Biochemist: What is the target, and where does the binder sit?

Structural biologist: It is the lichenan-specific phosphotransferase enzyme IIB component from Lactobacillales. An antibody Fv covers a highly charged site made mostly of two helical stretches and a loop. Every structure and binding effect here is computed, so read each as a prediction rather than a measurement.

Biochemist: The target sequence is: MTKTIILACVGGLTTSMLVERINEVIHRDQLDYSFYSIGITGMNNLKNIDVLLLSPQLAYLEEKAKASLQVPVAVISDEDFELMRGEEVLRQAEVLMD

The starting Fv is: VH: QVQLVQSGAEVKKPGSSVKVSCKASGGDFIYLRISWVRQAPGQGLEYLGQILLSKGKIKYNEKFKGRVTITADKSTSTAYMELSSLRSEDTAVYYCARAGDGDDMDFTPIAYWGQGTMVTVSS VL: DVVMTQSPLSLPVTLGQPASISCRSSQSLVSSDGNNYLYWFQQRPGQSPRRLIYKASNRASGVPDRFSGSGSGTDFTLKISRVEAEDVGVYYCMQSVETPFTFGQGTKLEIK

Here is the predicted structure of the unmutated complex.
């Protein structure tokens, strides 16, 4: 069954590059994941997802997201985000989904 | 720089097995995807399968189902491909190759090639 | 399996002239992300293949700019704007949209 991974983030070049890098890793390694990013307003209607990751800029929403969602929620580290560590971010989601 | 060094040429009899090694140096072995591709003399390239080392996930070309076994040893940064029940048509150069690591967004799945291992199957 | 068909299979070219190699797939190589998962490799005589072009049109690191890739969906082209002696070899296209990864038959480029 395909697992759905969501990254909630703000716009910008670093976000776009991180998202693209994660998608390329999923394709390269032929992983059965559905991955996409959303903005803050998209968080209000999340359904049928397996894990939510928050970019560091949205860390203040972590507790609210955990309270309203029945899935794991975590914040990406500043380092992994700024250095566009797509593999590490994907690994973080995988650990949470176990 | 990334390098893949393969074991030396082998001469085998029909019905036997061969195990080719591929040692990786340079780069992070745990994130490697190692693919195996062969090329019969004067022929094109044929994908045999791959291993994703971080997850231990293996895929085989169904054409070789039951004859190819792909393994790896993380402690020595070495991948292996074993082909059993050898036939004369298995005579080929066998390559290992690793995927690109995403520099310049180049995630080519078969990017860095080893030098090749000639396997000759004759009676 | 995705069938990859190259043409021509043999390509004699005069030094300094352009060369063009076609690759056609039995199904679309476009993924949901809009990318074409089509690659070109060069195999010089006696050597292992090396990558030239990734995702249809992007040159790999160290590849001269006289090489270019184009095309989308099922029809792709590798062009060499001005052939040099070092370009002799066999050129292969490959798809990675699904396993098994499959290659074209190869195009042997020769200087005439």
């Amino acid at each position: 069954m395909t697992k759905t991974i969501i990254l909630a983030c703000v716009g910008g070049l670093t976000t776009s590059m991180l998202v693209e890098r994660i998608n390329e890793v999923i394709h390269r390694d032929q992983l059965d994941y559905s991955f996409y990013s959303i903005g803050i307003t998209g968080m209000n209607n999340l359904k049928n997802i397996d894990v939510l990751l928050l970019s560091p800029q949205l860390a203040y929403l972590e507790e609210k997201a955990k309270a309203s969602l029945q899935v794991p929620v975590a914040v990406i580290s500043d380092e992994d985000f700024e250095l566009m560590r797509g593999e590490e971010v994907l690994r973080q989601a995988e650990v949470l989904m176990d | 720089q990334v390098q893949l060094v393969q074991s030396g040429a082998e001469v085998k009899k029909p019905g036997s097995s061969v195990k080719v090694s591929c040692k990786a140096s340079g780069g992070d072995f745990i994130y490697l995807r190692i693919s195996w591709v062969r090329q019969a003399p004067g022929q094109g390239l044929e994908y045999l399968g791959q291993i994703l080392l971080s997850k231990g996930k293996i895929k085989y070309n169904e054409k070789f189902k039951g004859r190819v076994t792909i393994t790896a040893d993380k402690s020595t940064s070495t991948a292996y491909m074993e082909l059993s029940s050898l036939r004369s048509e298995d005579t080929a150069v066998y390559y290992c190759a690793r995927a690109g690591d995403g520099d310049d967004m180049d995630f080519t799945p078969i990017a860095y090639w080893g030098q090749g291992t000639m396997v000759t199957v004759s009676s | 399996d995705v069938v990859m068909t190259q043409s021509p299979l043999s390509l004699p070219v005069t030094l300094g002239q352009p060369a063009s190699i076609s690759c056609r797939s039995s199904q679309s190589l476009v993924s949901s992300d809009g990318n074409n998962y089509l690659y070109w490799f060069q195999q010089r005589p006696g050597q292992s293949p090396r990558r030239l072009i990734y995702k249809a049109s992007n040159r790999a690191s160290g590849v001269p700019d006289r090489f270019s890739g184009s095309g989308s969906g099922t029809d792709f082209t590798l062009k060499i704007s001005r052939v040099e002696a070092e370009d002799v070899g066999v050129y292969y296209c490959m798809q990675s949209v699904e396993t098994p990864f499959t290659f074209g038959q190869g195009t042997k480029l020769e200087i005439k």

Numbering is sequential along each chain. Binder residues carry VH or VL, and all others are the target's. What does VH F29T do?

Structural biologist: VH Phe29, in CDR-H1, has no stable contact with the target. The variant outperforms the start in silico and becomes the template for further mutations. VH Thr29 hydrogen-bonds to Glu87, while VH Ile30 gains a backbone bond to Glu87 and rests against it and Arg91. A few contacts go, including the bond from VH Tyr31 to Glu88, but the small polar residue probably seats the loop better.

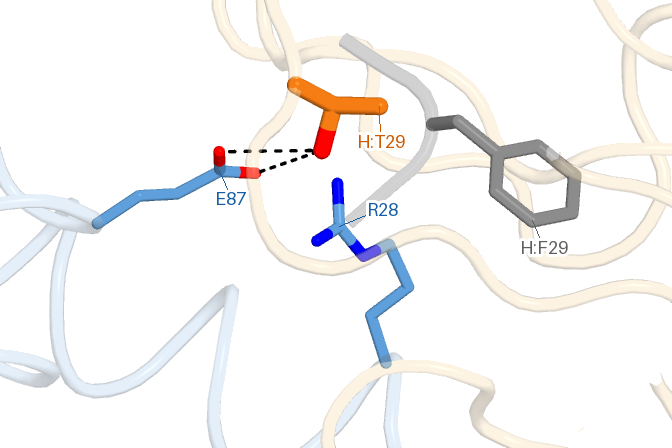
VH F29T near Arg28 and Glu87, with the old binder overlaid on the new pose, the old side chain gray, the new one orange and target residues blue. Here and below, any dashes link polar atoms that lie close in one sampled model; some don't hold up in repeat predictions, and the text doesn't count them.

Biochemist: What about VH A99D with VL F101I?

Structural biologist: VH Ala99 in CDR-H3 lies against Arg28, and VL Phe101 in CDR-L3 grazes Gln30. This variant is expected to be a far weaker binder. It has no reliable modeled placement, and the pair alone cannot show which mutation is responsible.

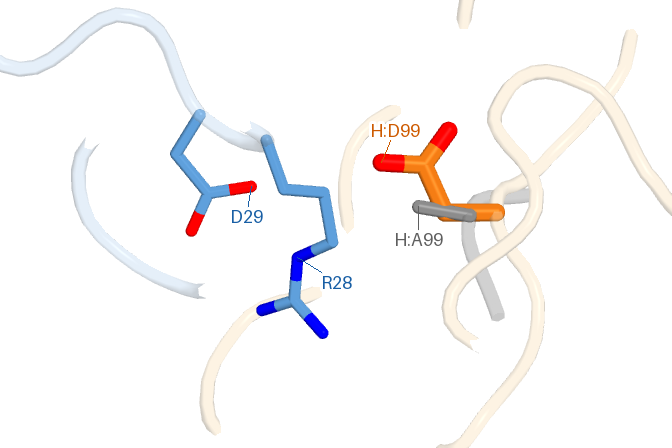
VH A99D in the paired variant, with Arg28 and Asp29.

Biochemist: And VH A99D alone?

Structural biologist: Replacing just that alanine beside Arg28 is expected to hurt greatly, again leaving the pose uncertain. This mutation is therefore enough to do the damage. Aspartate might seem a natural partner for arginine, but it may lack room or be repelled by Asp29.

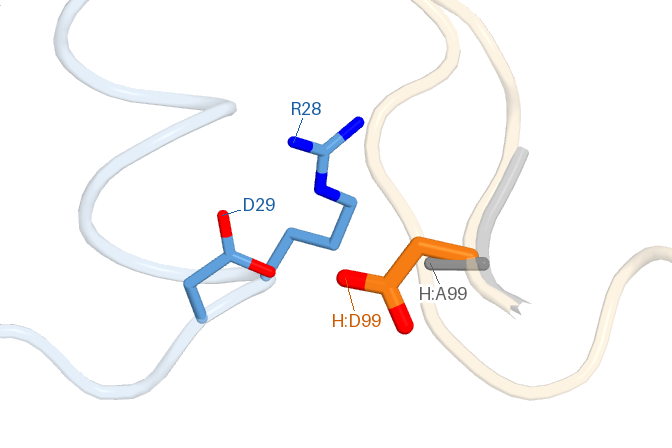
VH A99D overlaid on the template's pose, with Arg28 and Asp29.

Biochemist: How does VH Y31I/K55V fare?

Structural biologist: VH Tyr31 in CDR-H1 touches Val25, Glu87, Leu90 and Glu94, and hydrogen-bonds to Glu94 and the Arg91 backbone. VH Lys55 in CDR-H2 touches Leu31, bonds to target Tyr33 and forms a salt bridge with Glu94. The variant underperforms badly in silico. No dependable pose emerges, but neither replacement can hydrogen-bond through its side chain, so stripping Glu94 of both partners is a plausible cause.

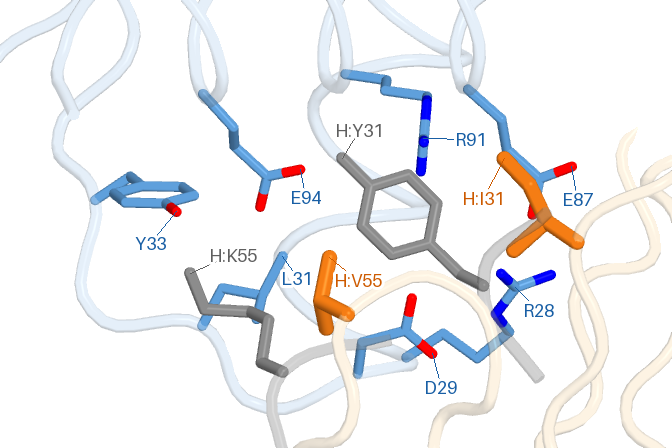
VH Y31I/K55V with target Arg28, Asp29, Leu31, Tyr33, Glu87, Arg91 and Glu94.

Biochemist: What happens with VH G100Y?

Structural biologist: VH Gly100 in CDR-H3 bonds to Arg28 through its backbone. A much weaker binder is expected. Without a trustworthy pose I cannot describe new contacts, though the loop may need glycine's small size or backbone freedom.

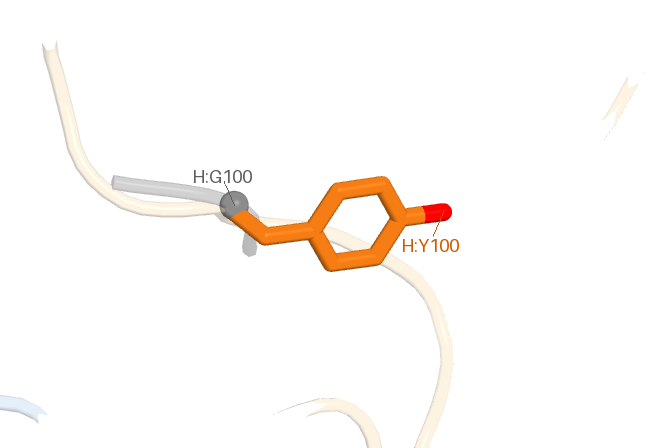
VH G100Y overlaid on the template's pose, with no target residue near enough to draw.

Biochemist: And VL D33L?

Structural biologist: VL Asp33 in CDR-L1 sits near Glu24, another negative charge. The mutation is expected to help, and it joins the template. VL Leu33 lies against Asn23, and VL Tyr37 gains a hydrogen bond to Glu24. Relief of repulsion and the added packing may both contribute.

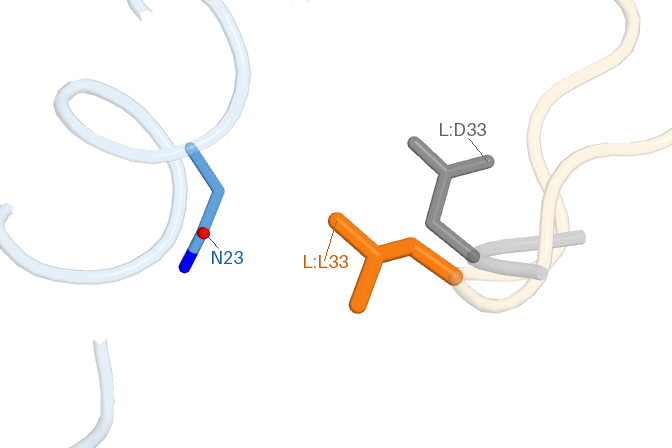
VL D33L beside Asn23.

Biochemist: What does VH Y31R do?

Structural biologist: The tyrosine spans Val25, Glu87 and Leu90 while bonding to Arg91 and Glu94. Predicted binding is about the same, so the template stays. VH Arg31 forms salt bridges with Asp29 and Glu94, while VH Thr29 and VH Ile30 lose Glu87. The new charge pairs seem to offset the losses.

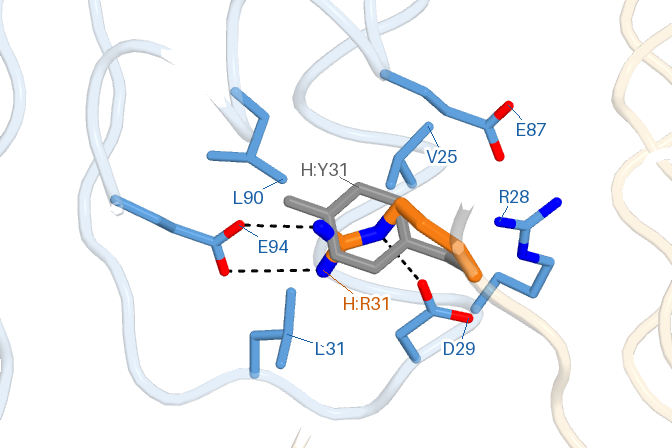
VH Y31R among Val25, Arg28, Asp29, Leu31, Glu87, Leu90 and Glu94.

Biochemist: How about VH R33H?

Structural biologist: VH Arg33 in CDR-H1 rests on Asp29, forming a salt bridge and bonding to its backbone. The variant matches the template in silico and is not kept. VH His33 still hydrogen-bonds to Asp29, which suggests that a polar partner suffices without a full positive charge.

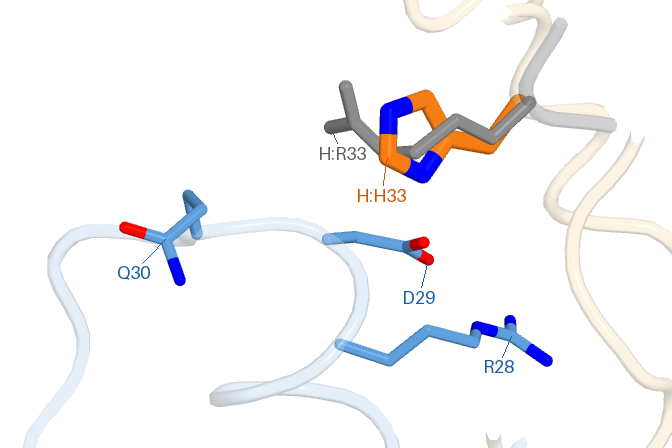
VH R33H with Arg28, Asp29 and Gln30.

Biochemist: What about VL S96P/T99I?

Structural biologist: In CDR-L3, the VL Ser96 backbone bonds to His27, and VL Thr99 contacts Gln30. Together the mutations are expected to hurt. VL Ile99 keeps the Gln30 contact, but VL Pro96 loses the His27 bond and only brushes Gln30. Proline may distort the loop, although its effect is not isolated.

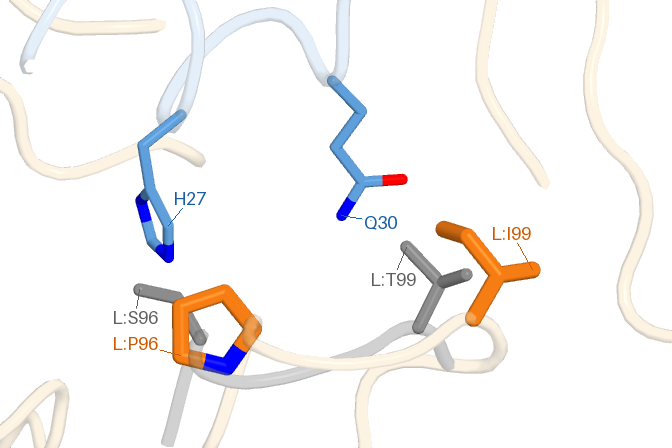
VL S96P/T99I with His27 and Gln30.

Biochemist: And VH L52I/D101P?

Structural biologist: VH Leu52 in CDR-H2 leans on Asp29, while VH Asp101 in CDR-H3 skims Arg21 and Arg28. This pair underperforms in silico. VH Ile52 still meets Asp29, and VH Pro101 grazes Arg28. Elsewhere, VH Tyr31 gains contacts with Glu88 and Arg91, but VH Thr29 and VH Ile30 leave Glu87, and VH Arg33 approaches the similarly charged Arg28. That rearrangement may be the cost, and either mutation could cause it.

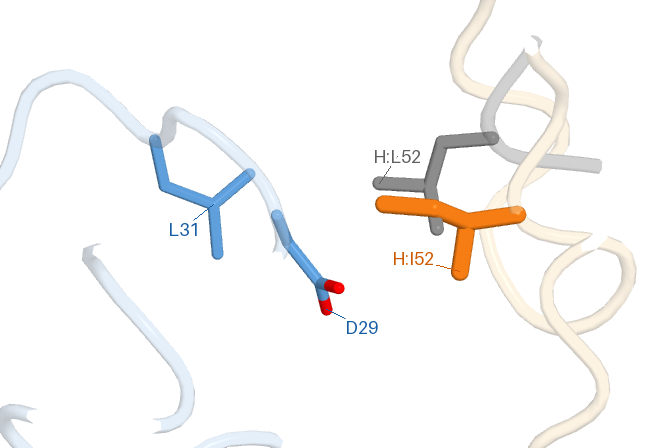
VH L52I with Asp29 and Leu31.

Biochemist: How does VH R33N/A99G fare?

Structural biologist: The arginine pairs with Asp29, and the alanine sits against Arg28. The variant is expected to be a far stronger binder and becomes the template. VH Asn33 nestles against Asp29, bonding to both its side chain and backbone, while VH Gly99 hardly reaches Arg28. VH Lys59 and VL Phe101 settle onto Gln30, although VH Leu52 loses Asp29 and VH Lys55 loses Leu31. Smaller residues may let this stretch of the target fit better, but the credit belongs to the pair.

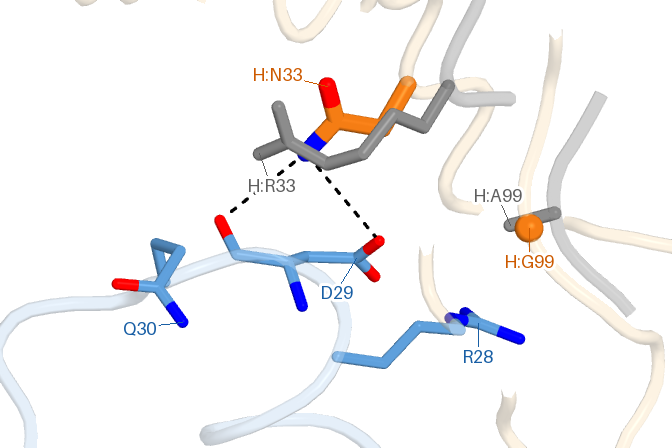
VH R33N/A99G with Arg28, Asp29 and Gln30.

Biochemist: What does VL T99S do?

Structural biologist: The threonine rests against Gln30. Little change in binding is expected, and the template stands. VL Ser99 makes only glancing contact, while VH Gln50 gains a hydrogen bond to Gln30, perhaps compensating for the missing methyl group.

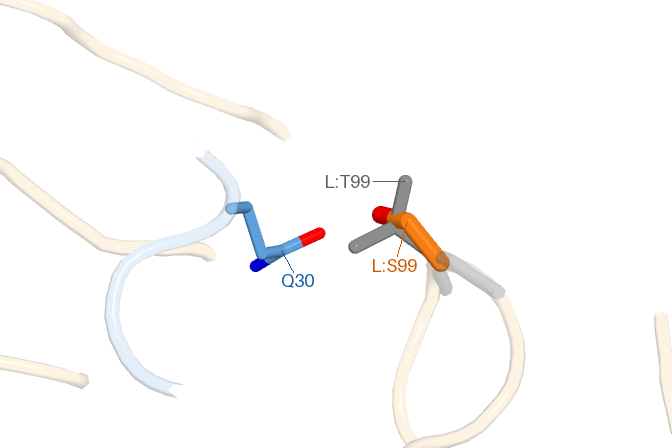
VL T99S beside Gln30.

Biochemist: And VH Y31H/K55I?

Structural biologist: VH Tyr31 has its earlier contacts plus Leu31, and VH Lys55 pairs with Glu94. A weaker binder is expected. VH His31 touches Glu87, Leu90 and Arg91 and bonds to Glu94 and the Glu87 backbone, but misses Val25 and Leu31. VH Ile55 makes only faint contacts. VH Thr29 and VH Ile30 lose Glu87, and like charges meet, with VH Asp28 near Glu87 and VH Lys74 near Arg91. The lost salt bridge and altered CDR-H1 fit could both matter.

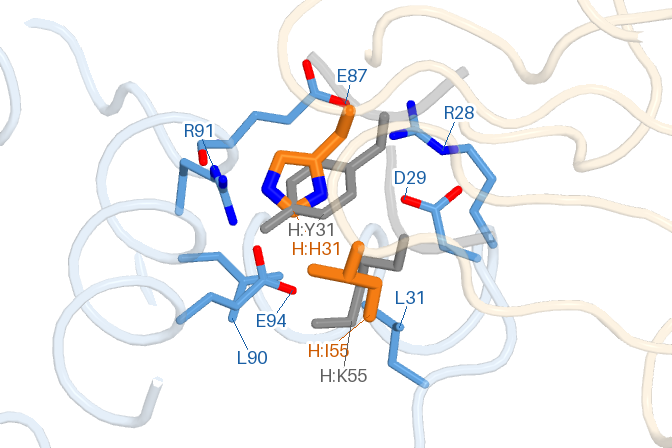
VH Y31H/K55I with Arg28, Asp29, Leu31, Glu87, Leu90, Arg91 and Glu94.

Biochemist: What happens with VH G99A/F107Y?

Structural biologist: VH Gly99 just brushes Arg28, and VH Phe107 in CDR-H3 lies across Arg21, Glu24, Val25 and Arg28. In silico, the variant underperforms the template. VH Tyr107 keeps those partners and VH Ala99 presses on Arg28 again, while VH Thr29 and VH Ile30 let go of Glu87. Despite some new packing elsewhere, the added bulk may shift the binder unfavorably. Neither mutation can be blamed alone.

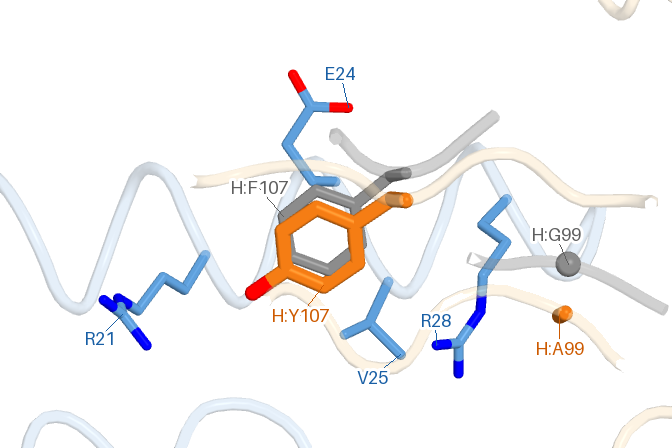
VH G99A/F107Y with Arg21, Glu24, Val25 and Arg28.

Biochemist: How about VL L33F?

Structural biologist: The leucine contacts Asn23. The variant performs about equally in silico, so leucine stays. VL Phe33 meets the same residue, suggesting that either nonpolar side chain serves.

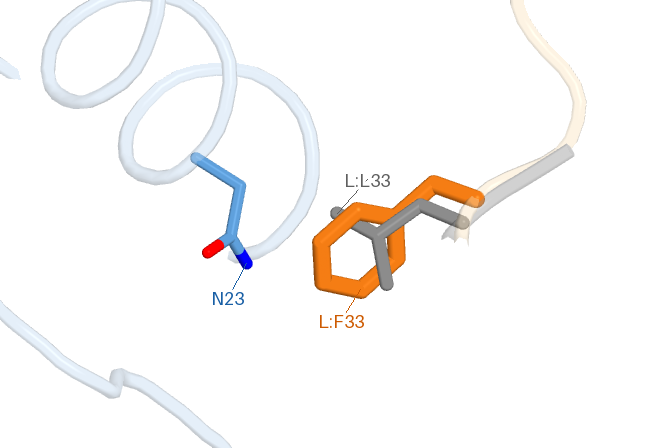
VL L33F beside Asn23.

Biochemist: Which design ranks highest overall?

Structural biologist: The template with VH F29T/R33N/A99G and VL D33L. It is expected to be a far stronger binder than the start, and its interface is modeled with confidence.

Its sequence is: VH: QVQLVQSGAEVKKPGSSVKVSCKASGGDTIYLNISWVRQAPGQGLEYLGQILLSKGKIKYNEKFKGRVTITADKSTSTAYMELSSLRSEDTAVYYCARGGDGDDMDFTPIAYWGQGTMVTVSS VL: DVVMTQSPLSLPVTLGQPASISCRSSQSLVSSLGNNYLYWFQQRPGQSPRRLIYKASNRASGVPDRFSGSGSGTDFTLKISRVEAEDVGVYYCMQSVETPFTFGQGTKLEIK

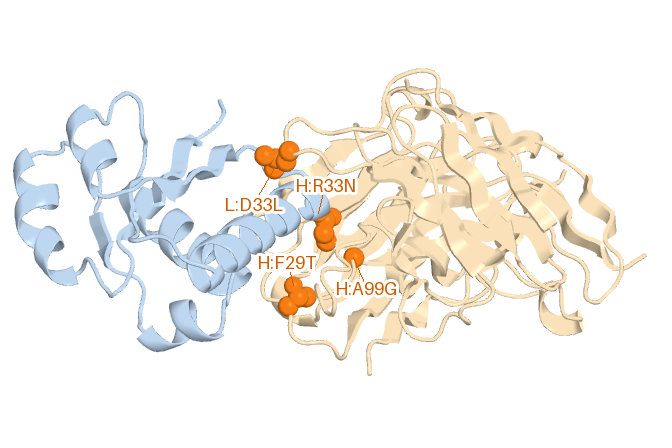
The whole final complex, with the target pale blue, the binder pale orange and side chains that differ from the start as orange spheres.

Biochemist: So what does this target want from a binder?

Structural biologist: At the center, the predictions favor compact residues around Arg28 and Asp29: hydrogen-bonding VH Asn33 together with VH Gly99, and glycine at VH 100. Nearby, VH Met105, VH Phe107 and VH Pro109 lay nonpolar surface along the helix from Glu20 to Arg28.

On the other helix, they favor small, polar VH Thr29 at Glu87, and VH Tyr31 and VH Lys55 at Glu94, with arginine a comparable option at VH 31. For the light chain, they favor leucine or phenylalanine at VL 33 beside Asn23. Glu24 takes polar or positive partners in VL Asn35, VL Tyr37 and VL Lys55, while VL Ser96 bonds to His27.

They disfavor aspartate at VL 33 or VH 99, tyrosine at VH 100, and added bulk at VH 99 and VH 107 together. Proline at VL 96 or VH 101 and nonpolar replacements for VH Lys55 also look risky, though each appears only alongside another mutation.